Mutating a nanobody against a YbaB/EbfC family protein

The target is a YbaB/EbfC family nucleoid-associated protein from Planctomycetota.

Target sequence: MFDKLKAATQMAGMLKDLPKLQAKVEEVRARLAHTKVEGSSGGGAVKAVAFCDMRIDSVMLDPSVFRGLSSGSDADRAYANRLVADAVNDALTRARALMADEVGRAASDSGINLPAGLIDKFT

Starting nanobody, numbered sequentially along the chain: QVQLQESGGGLVQAGGSLRLSCTASGRTSSSYIMGWFRQAPGKEREFVATVHWRFDFTDYADSVKGRFTISRDNAKNTVYLQMNSLKPEDTAVYYCAALSSYRPFRAGDVDYWGQGTQVTVSS

Here is the predicted structure of the unmutated complex.
């Protein structure tokens, strides 16, 4: 009985705070929209820069990667392609984490009581 | 599974030189990115240098650039760290590290560590 009532009370509280959370998320997104985050792969041989709105700004291959590709094997090309994908995914993962951290911080500073697991749904 | 065997540590006077070696063995050991980290007493383990196995990419911590040179002998599956112009601040346990060729070279992404070799630089 108390566990079900406590859960229902928490649900009602979260629904009441939802518009405030949505407004806070939009505020954070606007603030971070052009913030850049770097990811990498291949020990740093490939780097990628993402914006916190999940767009890719740039991908940077070290000159050594281009020299290695000049030998032309299909295996070398496949490896380089995977490094690019991994660097992009690393950058996007880091950008998503920064957004979630900033939303969580902003919500906490504003007194919004939201479980950490729900913050990821708004980023 | 990869095993790493370090050698070449010891005591050296400031301004001196030392060469570390690390040999990787085991299945698939030739496809790992290798490099060095170091840990001074009371400090976090920090990146020193890395060398790529397929491309001729290398990278160094700013604190060692121009003094340390990393190289790799793919036939022996061995990486070397030539340490010149050593300073007392270089005193640390030096760890060989290996990680998947698709990852950034960060301590949290290292798959295999060596046991470490002590380098002591006296003034």
């Amino acid at each position: 009985m108390f566990d079900k009532l406590k859960a229902a009370t928490q649900m009602a509280g979260m629904l009441k705070d939802l518009p405030k959370l949505q407004a806070k998320v939009e505020e954070v997104r606007a603030r971070l929209a052009h913030t850049k985050v770097e990811g990498s792969s291949g020990g740093g041989a490939v780097k990628a820069v993402a914006f916190c709105d999940m767009r890719i700004d740039s991908v940077m291959l070290d000159p050594s990667v281009f020299r290695g590709l000049s030998s032309g094997s299909d295996a070398d090309r496949a490896y380089a392609n995977r490094l690019v994908a991994d660097a992009v995914n690393d950058a996007l993962t880091r950008a998503r984490a920064l957004m979630a951290d900033e939303v969580g911080r902003a919500a906490s500073d504003s007194g919004i009581n939201l479980p950490a697991g729900l913050i990821d749904k708004f980023t | 599974q990869v095993q790493l065997q370090e050698s070449g540590g010891g005591l050296v006077q400031a301004g001196g030189s030392l060469r570390l070696s690390c040999t990787a063995s085991g299945r698939t050991s030739s496809s790992y990115i290798m490099g060095w980290f170091r840990q001074a007493p009371g400090k976090e383990r920090e990146f020193v240098a890395t060398v790529h196995w397929r491309f001729d990419f290398t990278d160094y911590a700013d604190s060692v650039k121009g003094r340390f040179t990393i190289s790799r002998d793919n036939a022996k599956n061995t990486v070397y760290l030539q340490m010149n112009s050593l300073k007392p601040e270089d005193t640390a346990v030096y760890y060989c590290a290996a990680l998947s060729s698709y990852r950034p070279f960060r301590a949290g992404d290292v798959d295999y560590w060596g046991q470490g070799t002590q380098v002591t630089v006296s003034s």

All structures and binding effects here are computed, not measured.

1. With Y32Q and H52L introduced, the predicted affinity rises. In the binder's CDR2, leucine keeps the histidine's packing against target G42 and Y79 but gives up its hydrogen bond to Y79. In CDR1, Q32 grazes Y79, where the tyrosine had no stable contact. Binder F55 also gains contact with target D76 and A80. A nonpolar residue may suit position 52, though the two effects cannot be separated. This mutant becomes the working design.

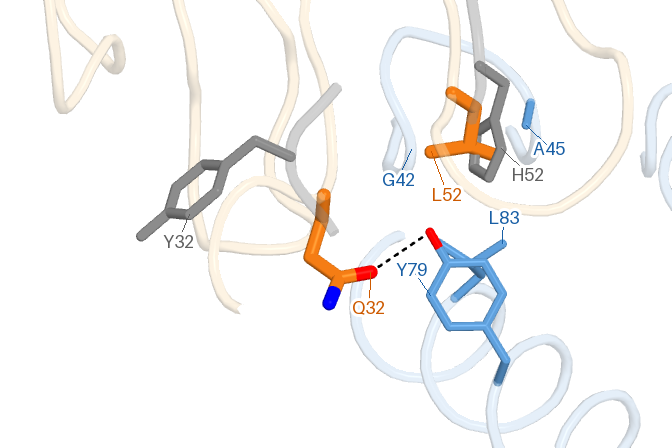
H52L and Y32Q beside target G42, A45, Y79 and L83, with old side chains gray, new ones orange and target residues blue. Throughout, dashed lines are the polar contacts of just the one model drawn; the text goes by what most predictions agree on, which may be fewer bonds.

2. With L52I and P104W, the binder is expected to bind much less tightly. L52 lay against target G42 and Y79, and P104, in CDR3, against target S40 and D90. The mutant cannot be placed reliably on the target, so there are no new contacts to explain the loss. Both mutations are dropped.

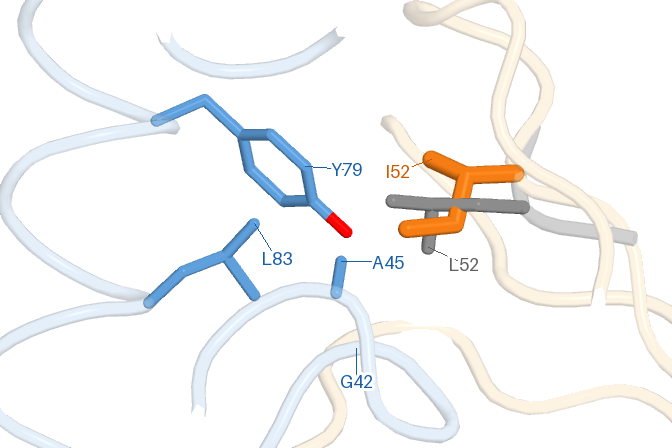
L52I beside target G42, A45, Y79 and L83.

3. The Y102V, R103G mutant is predicted to bind far more strongly than the working design. In CDR3, valine retains the tyrosine's backbone hydrogen bond to target G42 and its packing on Y79, R82 and L83. R103 only brushed the target's S41–G43 loop, whereas G103 hydrogen-bonds to G42 and G43, backbone to backbone. Glycine's flexibility plausibly eases this close approach, although arginine made such bonds in the starting design. Both mutations are carried forward.

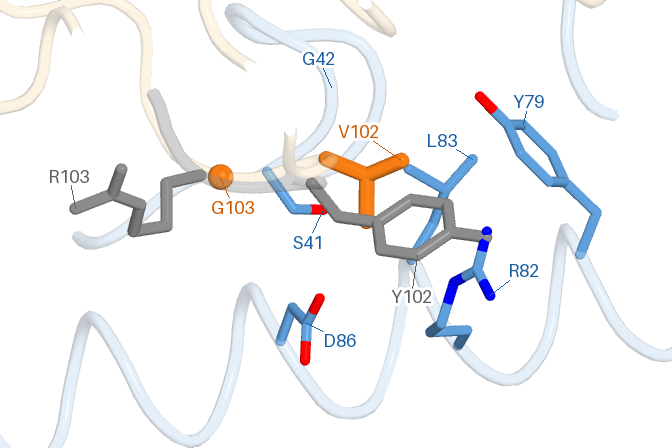
Y102V and R103G beside target S41, G42, Y79, R82, L83 and D86.

4. Modelling F57L with P104D suggests much poorer binding. The CDR2 phenylalanine covered target G44, A45 and D62, while the smaller leucine reaches only A45. D104 loses the proline's contact with target D90, perhaps because two acidic groups repel, and binder V102 loses its bond to target G42. The working design is unchanged.

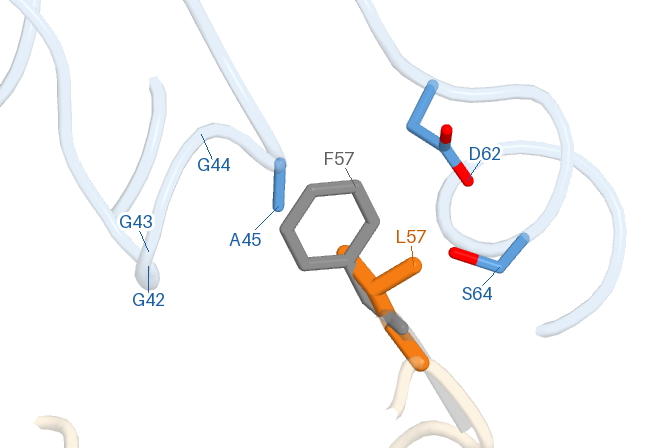
F57L beside target G42–A45, D62 and S64.

5. Relative to the working design, V102H and F105E make the predicted interaction weaker. H102 rests on target D90, abandoning the valine's contacts with G42, Y79, R82 and L83. Binder position 105 remains peripheral, skimming target S40 instead of G43. Binder G103 also loses its backbone bonds, so a displaced CDR3 is a likely cause. Neither mutation is kept.

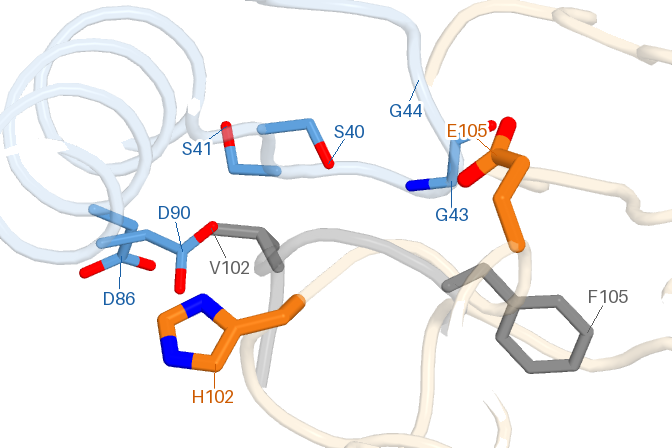
V102H and F105E near target S40, G43, D86 and D90, with the old binder laid onto the new pose.

6. The P104H, F105I mutant shows a loss in computed affinity. Isoleucine sits more fully on target G43 than phenylalanine did, but H104 exchanges the proline's packing on target D90 for glancing contact with S40 and R94. Binder V102 loses its hold on target G42 and Y79, suggesting that the rigid proline helps shape CDR3. The pair is discarded.

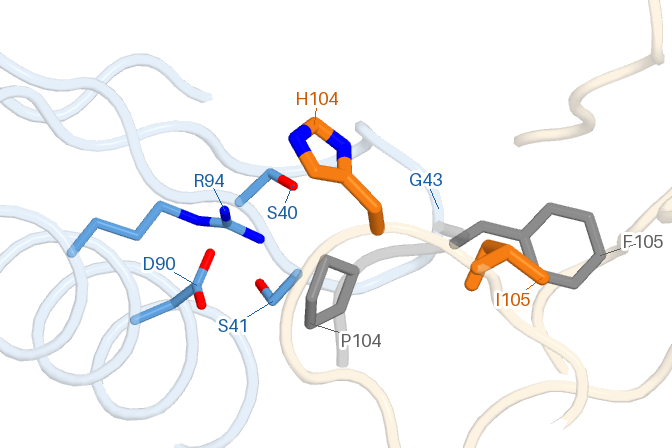
P104H and F105I beside target S40, S41, G43, D90 and R94.

7. With S31I and W53F introduced, the modelled affinity rises. Neither binder position, in CDR1 and CDR2 respectively, makes stable contact with the target before or after mutation, so the contacts do not explain the gain. Both mutations join the working design.

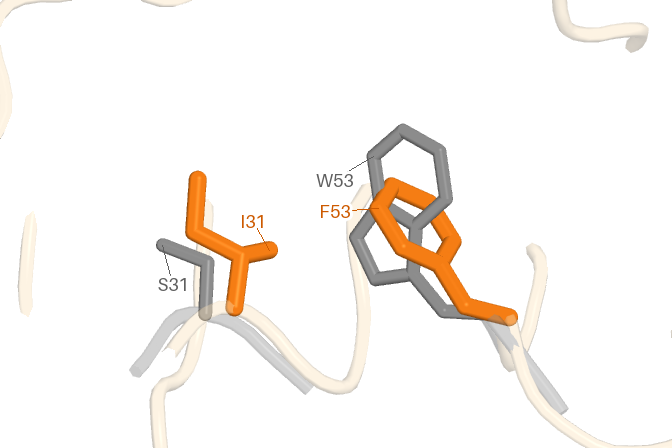
S31I and W53F, with no target residue near enough to be drawn.

8. With R54K and R106P, the binder is expected to bind less tightly. In CDR2, lysine preserves the arginine's salt bridge to target D76 and its packing on Y79. In CDR3, proline forfeits the salt bridge to target D90 and the packing on R94, and binder G103 loses its backbone bonds. Position 106 therefore seems the likelier source of the loss. Both arginines stay.

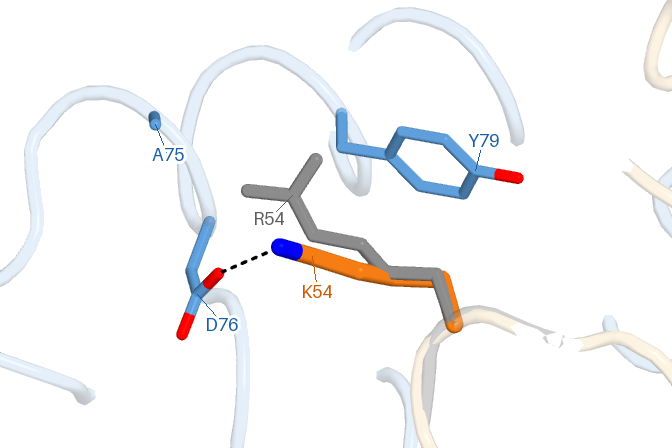
R54K beside target A75, D76 and Y79.

9. The L52H, F105I mutant is predicted to bind far more weakly than the working design. Histidine keeps the leucine's packing and adds hydrogen bonds to target Y79 and the G42 backbone, while I105 settles on target G42 and G43. However, the bonds from binder Q32 to target Y79, G103 to G43 and R106 to D90 all disappear. New hydrogen bonds need not help if existing ones are displaced. The mutant is set aside.

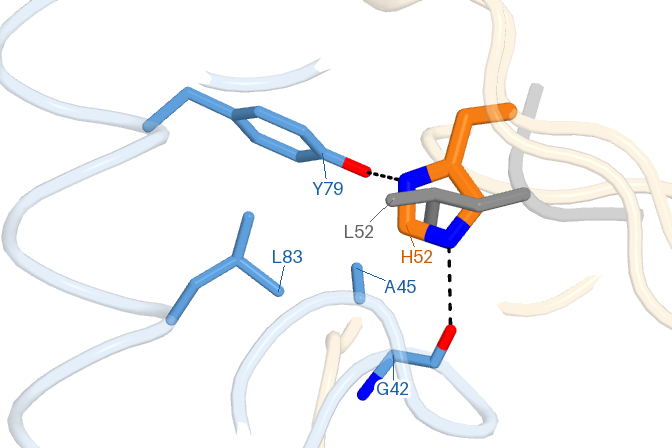
L52H beside target G42, A45, Y79 and L83.

10. Modelling Q32Y with G103R suggests much poorer binding. Both restore starting residues. Y32 replaces the glutamine's hydrogen bond to target Y79 with a backbone bond, packs on Y79 and R82, and hydrogen-bonds to R82. R103, unlike glycine, makes no lasting contact, and binder P104 and R106 lose their links to target D90. A loosened CDR3 probably outweighs the added CDR1 contacts. Neither reversal is kept.

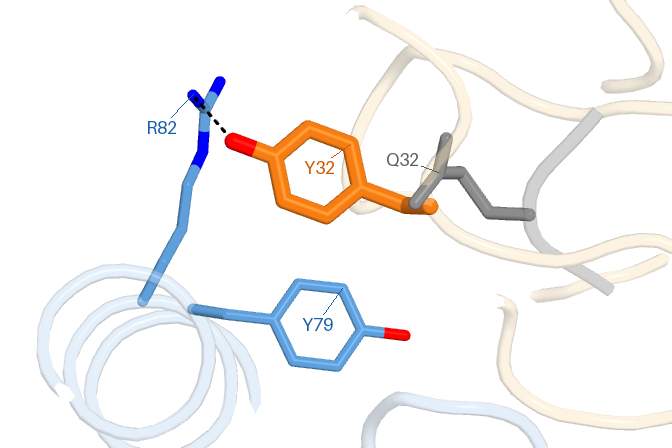
Q32Y beside target Y79 and R82.

11. Relative to the working design, T50Y and G103T make the predicted interaction much weaker. In CDR2, Y50 keeps the threonine's contact with target G43 and adds a hydrogen bond to the G44 backbone. T103 merely skims target S41–G43, without the glycine's backbone bonds. This again suggests that a side chain at 103 hinders close approach, though the bulky tyrosine may contribute. The working design stands.

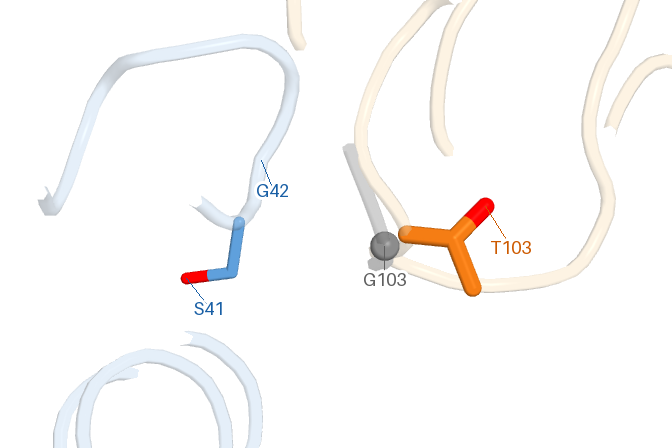
G103T beside target S41 and G42.

12. The R54M, R106H mutant shows a loss in computed affinity. Methionine packs on target D76 and Y79 but, being uncharged, cannot form the salt bridge to D76. H106 hydrogen-bonds to target R94 and loses the bridge to D90. Each of these target acids is thus left without its charged partner, a plausible cause of the loss. The mutant is discarded.

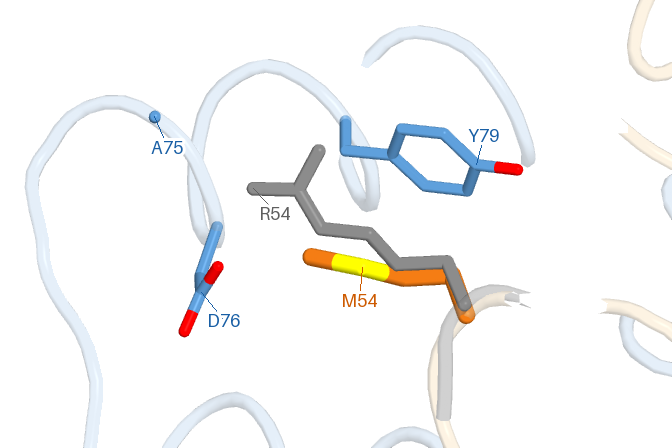
R54M beside target A75, D76 and Y79.

13. With F55L and P104R introduced, the predicted affinity falls. The CDR2 phenylalanine spanned target V65, G68, D76, Y79, A80 and L83; leucine keeps only V65, D76 and Y79. R104 still packs on target D90 but also lies against the like-charged R94, and binder R106 loses its salt bridge. Reduced packing and crowded positive charge could each be responsible. Both mutations are dropped.

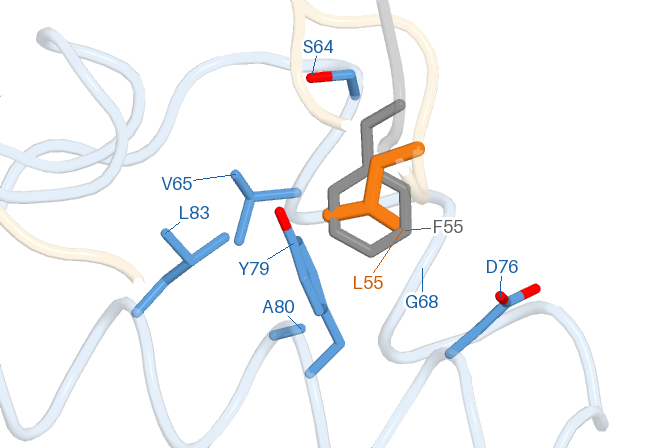
F55L beside target V65, G68, D76, Y79, A80 and L83.

14. With L52I and F55G, the binder is expected to bind much less tightly. Isoleucine retains the leucine's contact with target G42 but no longer reaches Y79. G55 just brushes target G68, leaving the largely nonpolar patch beneath the phenylalanine uncovered. A new salt bridge from binder D56 to target R67 apparently cannot compensate. The working design is retained.

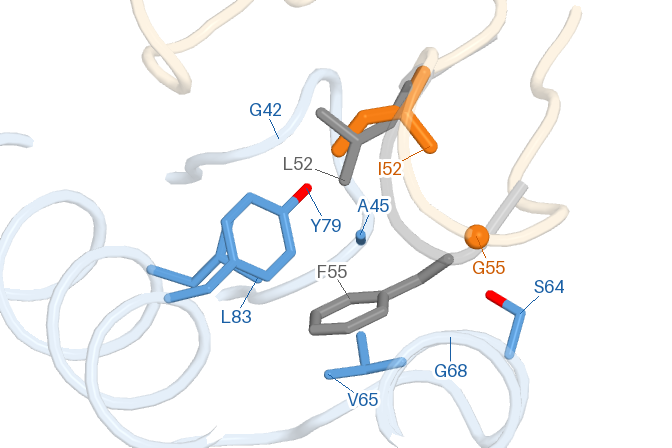
F55G and L52I beside target G42, V65, G68, Y79 and L83.

15. The L52F, F55Y mutant is predicted to bind about as strongly as the working design. F52 adds target A45 and L83 to the leucine's contacts. Y55 keeps target V65, G68, Y79 and L83, gaining S64 but losing D76 and A80. Aromatic rings seem to be tolerated at both positions, although a gain at one could mask a loss at the other. The pair is not adopted.

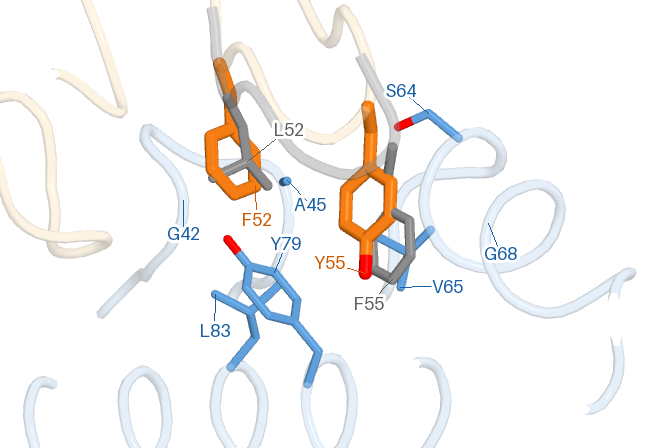
F55Y and L52F beside target A45, S64, V65, Y79 and L83.

16. Modelling L52I with R106D suggests much poorer binding. Isoleucine again loses target Y79, as does the hydrogen bond from binder Q32. D106 forms a salt bridge with target R94 in place of the arginine's bridge to D90, but now brings negative charge near that acid. Every mutant containing I52 fares poorly, so branching close to the backbone may fit badly here, though it is never tested alone. Neither mutation is kept.

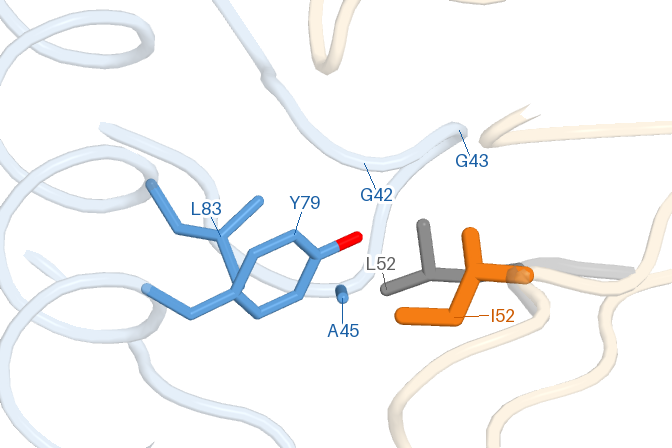
L52I beside target G42, G43, A45, Y79 and L83.

The best design is mutant 7, carrying S31I, Y32Q, H52L, W53F, Y102V and R103G. It is predicted to bind far better than the starting nanobody, with moderate confidence in the modelled interface.

Final sequence: QVQLQESGGGLVQAGGSLRLSCTASGRTSSIQIMGWFRQAPGKEREFVATVLFRFDFTDYADSVKGRFTISRDNAKNTVYLQMNSLKPEDTAVYYCAALSSVGPFRAGDVDYWGQGTQVTVSS

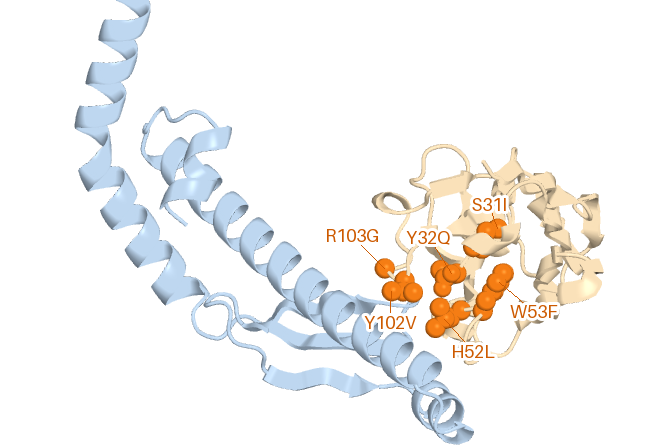
The final complex, with the target pale blue, the binder pale orange and side chains that differ from the start as orange spheres.

The predictions favor a binder that covers the helical surface around target Y79 while lying close against the G42–G44 loop. On the binder, that means an aromatic residue at 55, leucine or possibly phenylalanine at 52, phenylalanine at 57 and glutamine at 32. In CDR3, they favor a compact valine at 102 and glycine at 103, bonded to the target loop's backbone, followed by proline at 104. Arginines at 54 and 106 supply positive charge for target D76 and D90.

They disfavor isoleucine or histidine at 52, smaller residues at 55 and 57, a side chain at 103, replacing P104 and losing the salt bridges, even in exchange for new contacts elsewhere. Because every mutation is made as part of a pair, these preferences for individual positions remain inferences.